# Designing a minibinder against an integron protein

The target is Integron, from Aurantiacibacter gangjinensis, possibly a single domain of it.

Target sequence: MLVAPGVAAHDPADAQPVMIGLDGPNLDACGGYGEVDPLDPDGDNFLAVRAAPTTRSSIMDRIHTGQGLLFCDVDGDWVGVVYRGEGQDDWDCGTNINLPEPREYHGPCRHGWVHGDYVTLLIG

Starting binder: DEEAMRMYIERAIELLFDFIYFYQQGQKTIARLAQKFFERAASKLEGINPELAEELRSLFDEAKRLLQ

Folding the sequences together gives this model.
Amino acid sequence: MLVAPGVAAHDPADAQPVMIGLDGPNLDACGGYGEVDPLDPDGDNFLAVRAAPTTRSSIMDRIHTGQGLLFCDVDGDWVGVVYRGEGQDDWDCGTNINLPEPREYHGPCRHGWVHGDYVTLLIG
Amino acid sequence: DEEAMRMYIERAIELLFDFIYFYQQGQKTIARLAQKFFERAASKLEGINPELAEELRSLFDEAKRLLQ
Repeated sequence: MLVAPGVAAHDPADAQPVMIGLDGPNLDACGGYGEVDPLDPDGDNFLAVRAAPTTRSSIMDRIHTGQGLLFCDVDGDWVGVVYRGEGQDDWDCGTNINLPEPREYHGPCRHGWVHGDYVTLLIG
Repeated sequence: DEEAMRMYIERAIELLFDFIYFYQQGQKTIARLAQKFFERAASKLEGINPELAEELRSLFDEAKRLLQ
């Protein structure tokens, strides 16, 4: 059996969208809020935001301690997040709405997957 | 360390209440996140004070049972 070399994980066909509205039509499309943990000052200065819930996927963004995050989706140890990008004055990401069905996030904010070890749930 | 233990206890208790709140509201995705974060805090506490970690896990399990 021949095993072909793996295709790079940043191929758009291998990305996994962040889903919103997973908890039904009577709740906000993203129900949680949190932030990037204080990072080890002797370690990495950023948390990677990835295209899919795996370290094999492309890094789409690098975010830092204290970055606020809407928590929308979960896959294993990974959290699907939506968040305000640099220079965005309004954090209205289009997620404070009720959706009749879950859908992929395609709104104006940045989004992707972060490893849950490096974030804290703040709303609760 | 006493300070670290207090922080993990407080975090675990907060997450237990978060789990109960979100579960009762029907926010299953966020309740599941609270549970995962609780498990992480309990694991950290276990390295310092395993008896307290066990007690907190028992409280979480009881909360799950009462909510189902």

All structures and effects on binding described here are computer predictions, not measurements.

## Contacts along both helices

The first candidate, F22S/R32Q, leaves predicted affinity about the same. Binder Phe22 rests against target Ile123 and Gly124, while serine makes no lasting contact, and binder position 32 only grazes target Val74 either way. The Phe22 packing therefore seems dispensable. The starting design remains the parent, the best design so far.

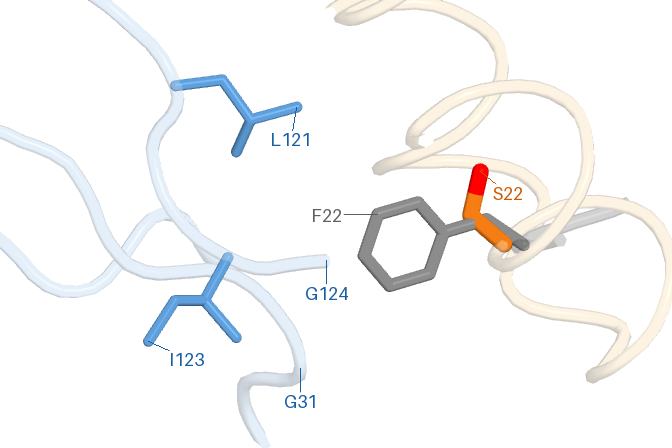
F22S beside target Ile123 and Gly124, with the old side chain gray, the new one orange and target residues blue. The close-ups each come from a single predicted structure, whose polar contacts are dashed; the description keeps to bonds found in a majority of the models.

F22L/T29K is a poorer predicted binder, with no reliable bound structure. In the parent, Thr29 of helix 2 hydrogen-bonds to target Asp23 through both side chain and backbone, and packs against target Asp73. Lysine may be too long to reproduce that fit, though the mutation at 22 could contribute.

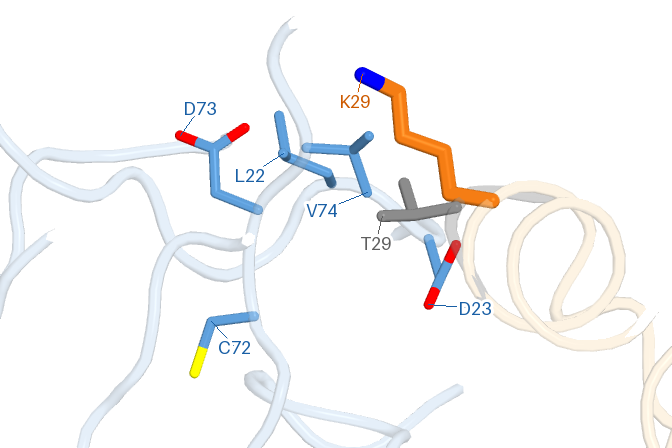
T29K near target Asp23 and Asp73.

L33D is expected to reduce affinity, and its placement becomes uncertain. Binder Leu33 sits on a hydrophobic patch formed by target Phe71, Val74 and Val79. Aspartate probably covers it poorly, and burying a charge costs favorable interactions with water.

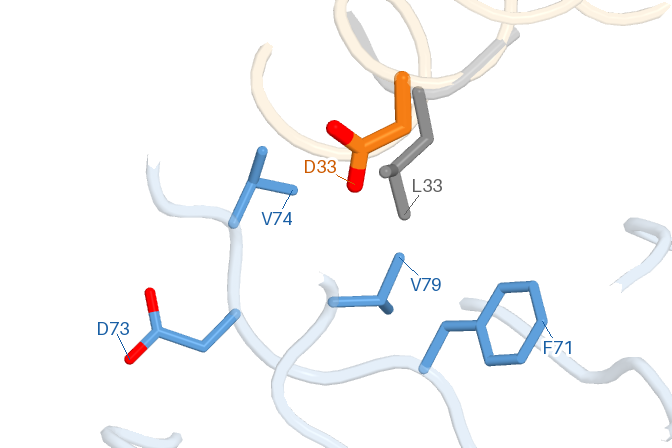
L33D, overlaid on the parent's pose, near target Phe71, Val74 and Val79.

R11Q/L33K also gives a poorer predicted binder without a dependable pose. It replaces binder Arg11, which hydrogen-bonds to the backbone of target Leu121, and brings a positive charge to the hydrophobic patch. Either could be responsible, and the parent stays.

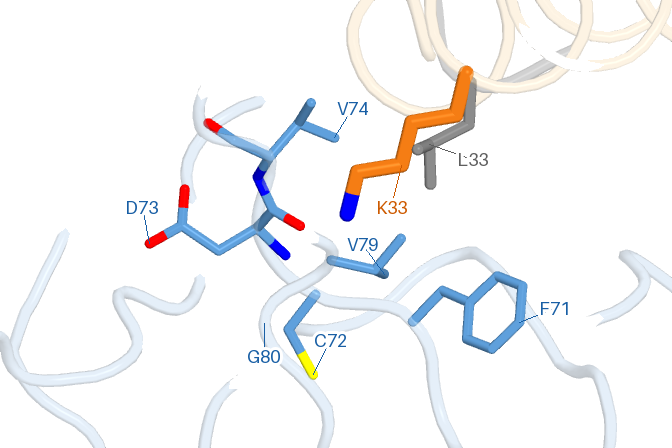
L33K, overlaid on the parent's pose, near target Phe71, Val74 and Val79.

## The connecting loop and nearby helix positions

D18S/Q27N is expected to enhance affinity and becomes the parent. In helix 1, Asp18 only brushes target Leu121 and Ile123, whereas Ser18 packs against Ile123. In the binder's loop, Gln27 leans on target Leu27, while the shorter Asn27 hydrogen-bonds to the backbone of target Gly31. Removing a charge beside hydrophobic residues and adding that bond could both help.

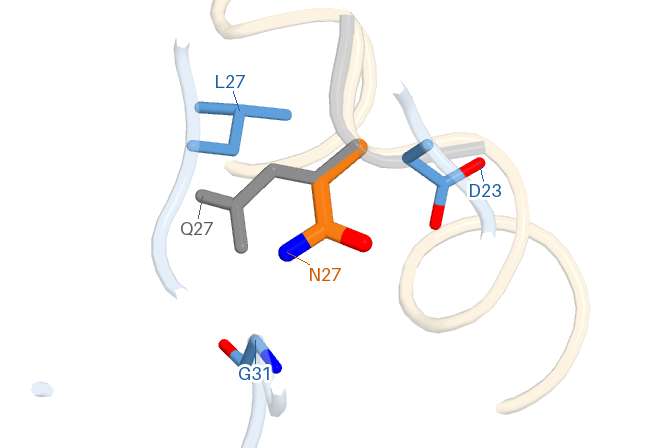
Q27N beside target Leu27 and Gly31.

Q25F/L33F yields a far poorer predicted binder that cannot be placed with confidence. Binder Gln25 has only slight contact with target Leu27, while Leu33 covers the hydrophobic patch. Phenylalanine suits that patch chemically, but its rigid ring may not fit. The two mutations' effects cannot be separated.

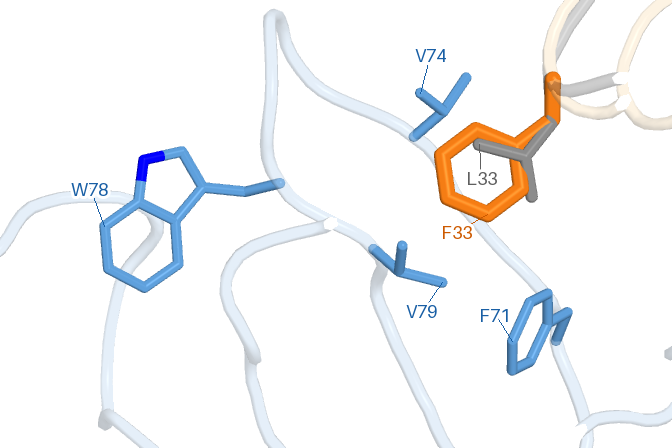
L33F near target Phe71, Val74 and Val79.

T29S is expected to reduce affinity, again leaving the pose unresolved. Serine retains a hydroxyl that could bond to target Asp23, but lacks threonine's methyl group. That branch may supply packing or help orient the hydroxyl, so hydrogen-bonding ability alone seems insufficient.

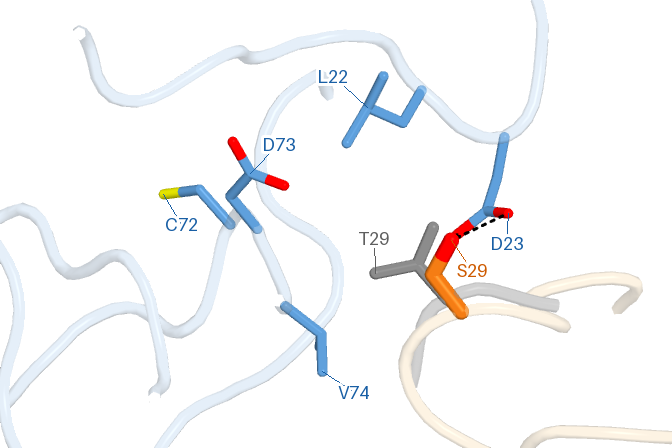
T29S near target Asp23 and Asp73.

With Y21W/N27D, the candidate is a poorer predicted binder. Neither ring at binder position 21 makes a persistent contact. Asp27 loses asparagine's bond to target Gly31, settles against target Leu27 and lies close to target Asp23, where like charges plausibly repel. Binder Arg40 gains a hydrogen bond to the backbone of target Asp117, but the parent stays.

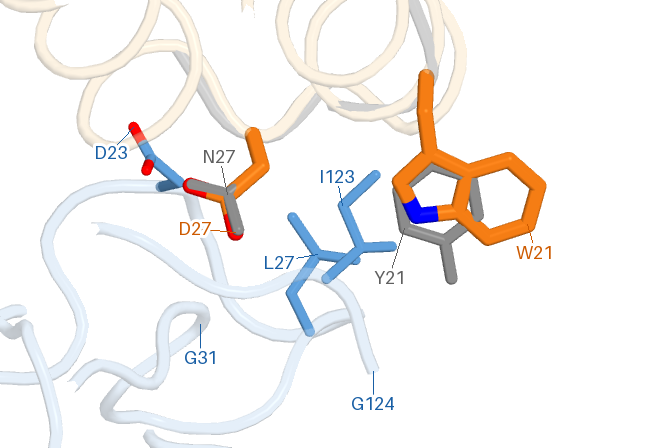
N27D and Y21W with target Asp23, Leu27, Gly31 and Ile123.

## The binding face of helix 2

I30E/L33F is expected to reduce affinity sharply, and no trustworthy pose emerges. Binder Ile30 nestles among target Gly31, Gly32, Phe71 and Leu121, a setting ill suited to glutamate's charge. However, L33F features in both this large decline and the earlier one, so I30E cannot take all the blame.

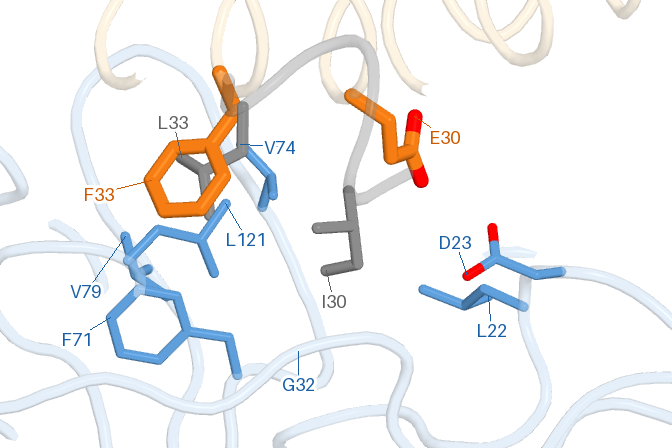
L33F and I30E near target Gly32, Phe71, Val74, Val79 and Leu121.

F37W/R40K is a better predicted binder and is carried forward. In the parent, Phe37 contacts target Gly116 and Leu121. The larger Trp37 keeps Gly116 and reaches Phe71, Val79 and Val119 in place of Leu121. Binder Arg40 bonds to the Gly116 backbone and pairs with target Asp117, whereas Lys40 forms salt bridges with both Asp77 and Asp117. Broader hydrophobic coverage and charge pairing may each contribute, although binder Thr29 loses its packing against target Asp73.

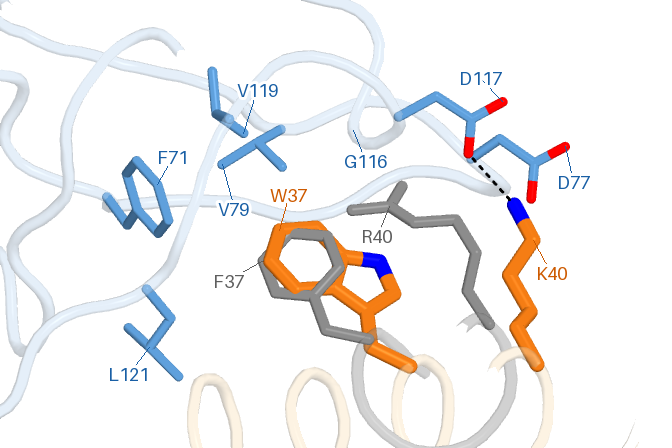
F37W and R40K with target Phe71, Asp77, Val79, Gly116, Asp117 and Val119.

## Helix 1 and the residues around the loop

Y21W/K28R is expected to reduce affinity. Binder Tyr21 now packs against target Ile123, and so does tryptophan. Lysine and arginine at 28 both bond to target Asp23 through their backbone, which needs no particular side chain. These unchanged contacts do not explain the decline.

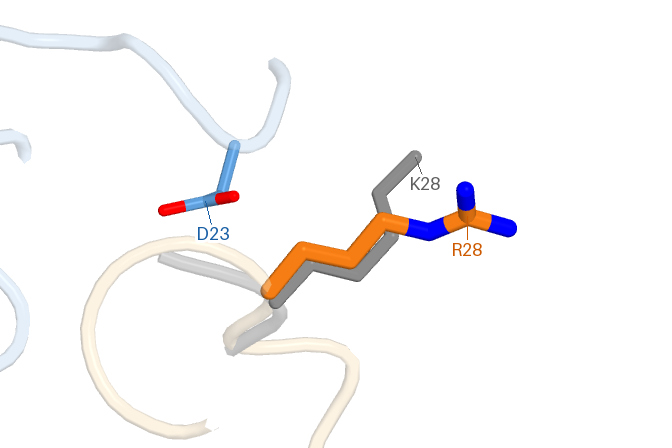
K28R beside target Asp23.

N27K makes a poorer predicted binder. Like asparagine, lysine packs against target Gly31 and hydrogen-bonds to its backbone, so the contacts offer no clear cause. The parent keeps Asn27.

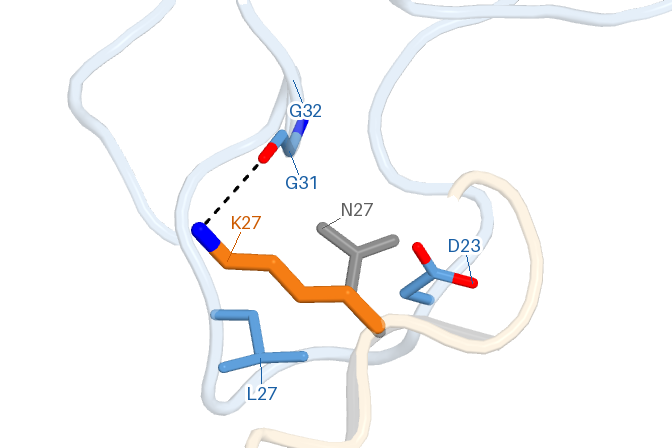
N27K near target Asp23 and Gly31.

S18K/Q25K is expected to enhance affinity, making it the new parent. Where binder Ser18 only packs against target Ile123, Lys18 also lies along target Leu121 and hydrogen-bonds to its backbone. Lys25, like glutamine, merely skims target Leu27. Lysine's long carbon chain and terminal amine make position 18 the likelier contributor, though it is not tested alone. The gain comes even though binder Asn27 loses its bond to target Gly31 and binder Lys36 its salt bridge to target Asp77.

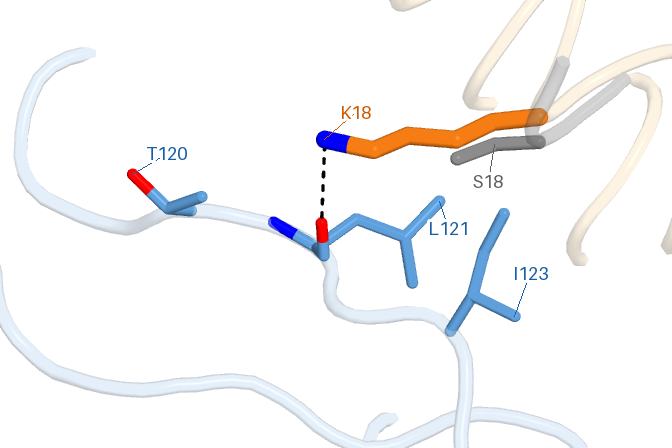
S18K beside target Leu121 and Ile123.

L15K is a far poorer predicted binder. Neither side chain at this helix 1 position holds a contact with the target, yet binder Asn27 loses its packing on target Gly31, and binder Trp37 on target Val79. Leu15 may support the binder's own fold, which would let a charge here disturb the interface indirectly.

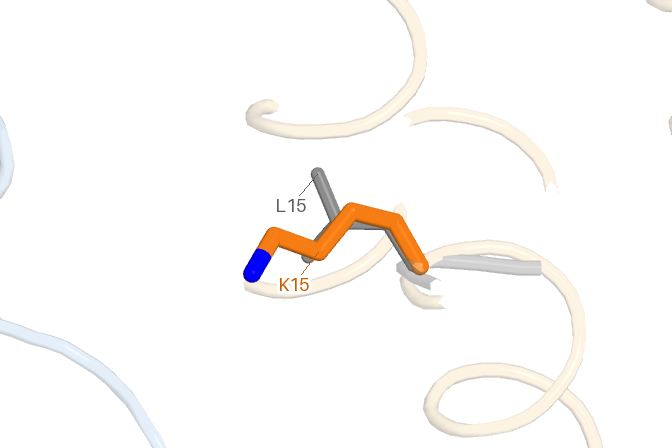
L15K, with no target residue close enough to be drawn.

## The loop and the middle of helix 2

G26R/A34Y is expected to reduce affinity greatly, with no convincing bound arrangement. Binder Gly26 lies just within reach of target Asp23 and Leu27, and binder Ala34 of target Leu121. Arginine may restrict a turn that relies on glycine's flexibility, or tyrosine may crowd the interface.

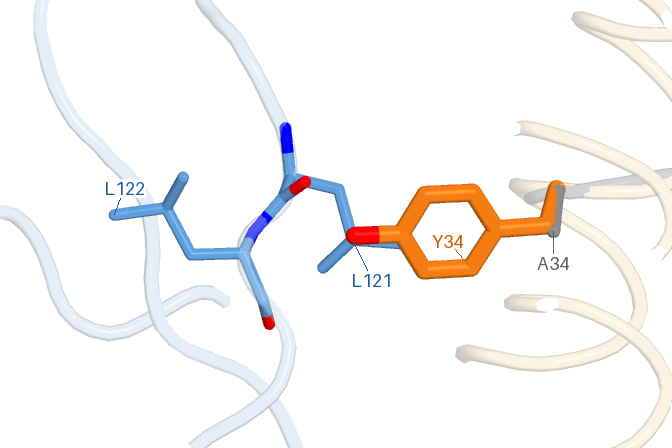
A34Y, overlaid on the parent's pose, near target Leu121 and Leu122.

A34P is a better predicted binder and is kept. Proline packs against target Leu121, which alanine hardly reaches. Binder Thr29, Ile30 and Lys36 gain packing with target Leu22, Cys72 and Asp77, respectively, while binder Lys18 loses packing with target Leu121, and Trp37 with Val79. Proline usually disrupts helices, but here its compact ring may fill a gap and slightly reseat helix 2.

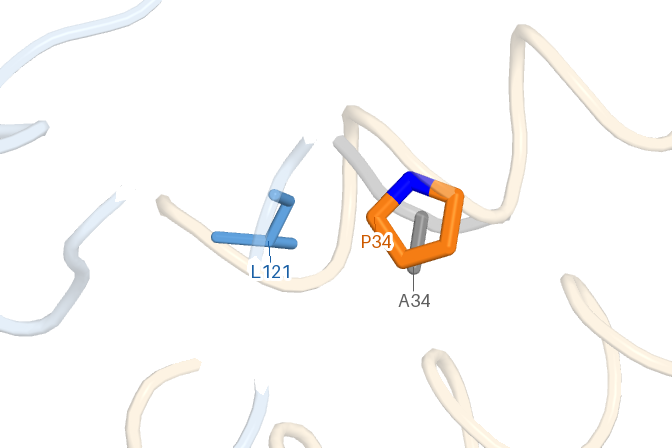
A34P beside target Leu121.

## What the target favors

The best design overall carries D18K/Q25K/Q27N/A34P/F37W/R40K. It is a far better predicted binder than the starting design, and its interface is modelled with confidence.

Final binder: DEEAMRMYIERAIELLFKFIYFYQKGNKTIARLPQKWFEKAASKLEGINPELAEELRSLFDEAKRLLQ

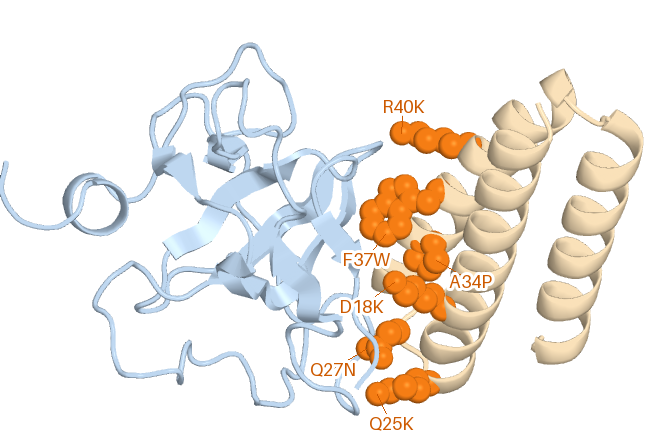
The whole final complex, with the target pale blue, the binder pale orange and side chains that differ from the start as orange spheres.

The predictions favor a hydrophobic face on helix 2, matched in shape to the target surface around Phe71, Val74, Val79, Val119 and Leu121. The binder covers it with aliphatic Ile30 and Leu33, compact Pro34 and the broad ring of Trp37.

Around that face, the predictions favor specific polar contacts. Binder Thr29 and the backbone of Lys28 engage target Asp23, while Lys36 and Lys40 meet target Asp77, with Lys40 also reaching Asp117. Binder Lys18 bonds to the target's Leu121 backbone, and the small, neutral Asn27 rests against target Gly31. Of the retained mutations, only A34P is tested alone, so support for the others applies to pairs.

The predictions argue against aspartate at binder position 33, serine at 29, lysine at 27, and lysine at 15, even though that position lies away from the target. Less certainly, because the evidence comes from paired mutations, they disfavor glutamate at 30, lysine or phenylalanine at 33, lysine at 29, aspartate at 27, tryptophan at 21, and bulky residues at 26 or 34.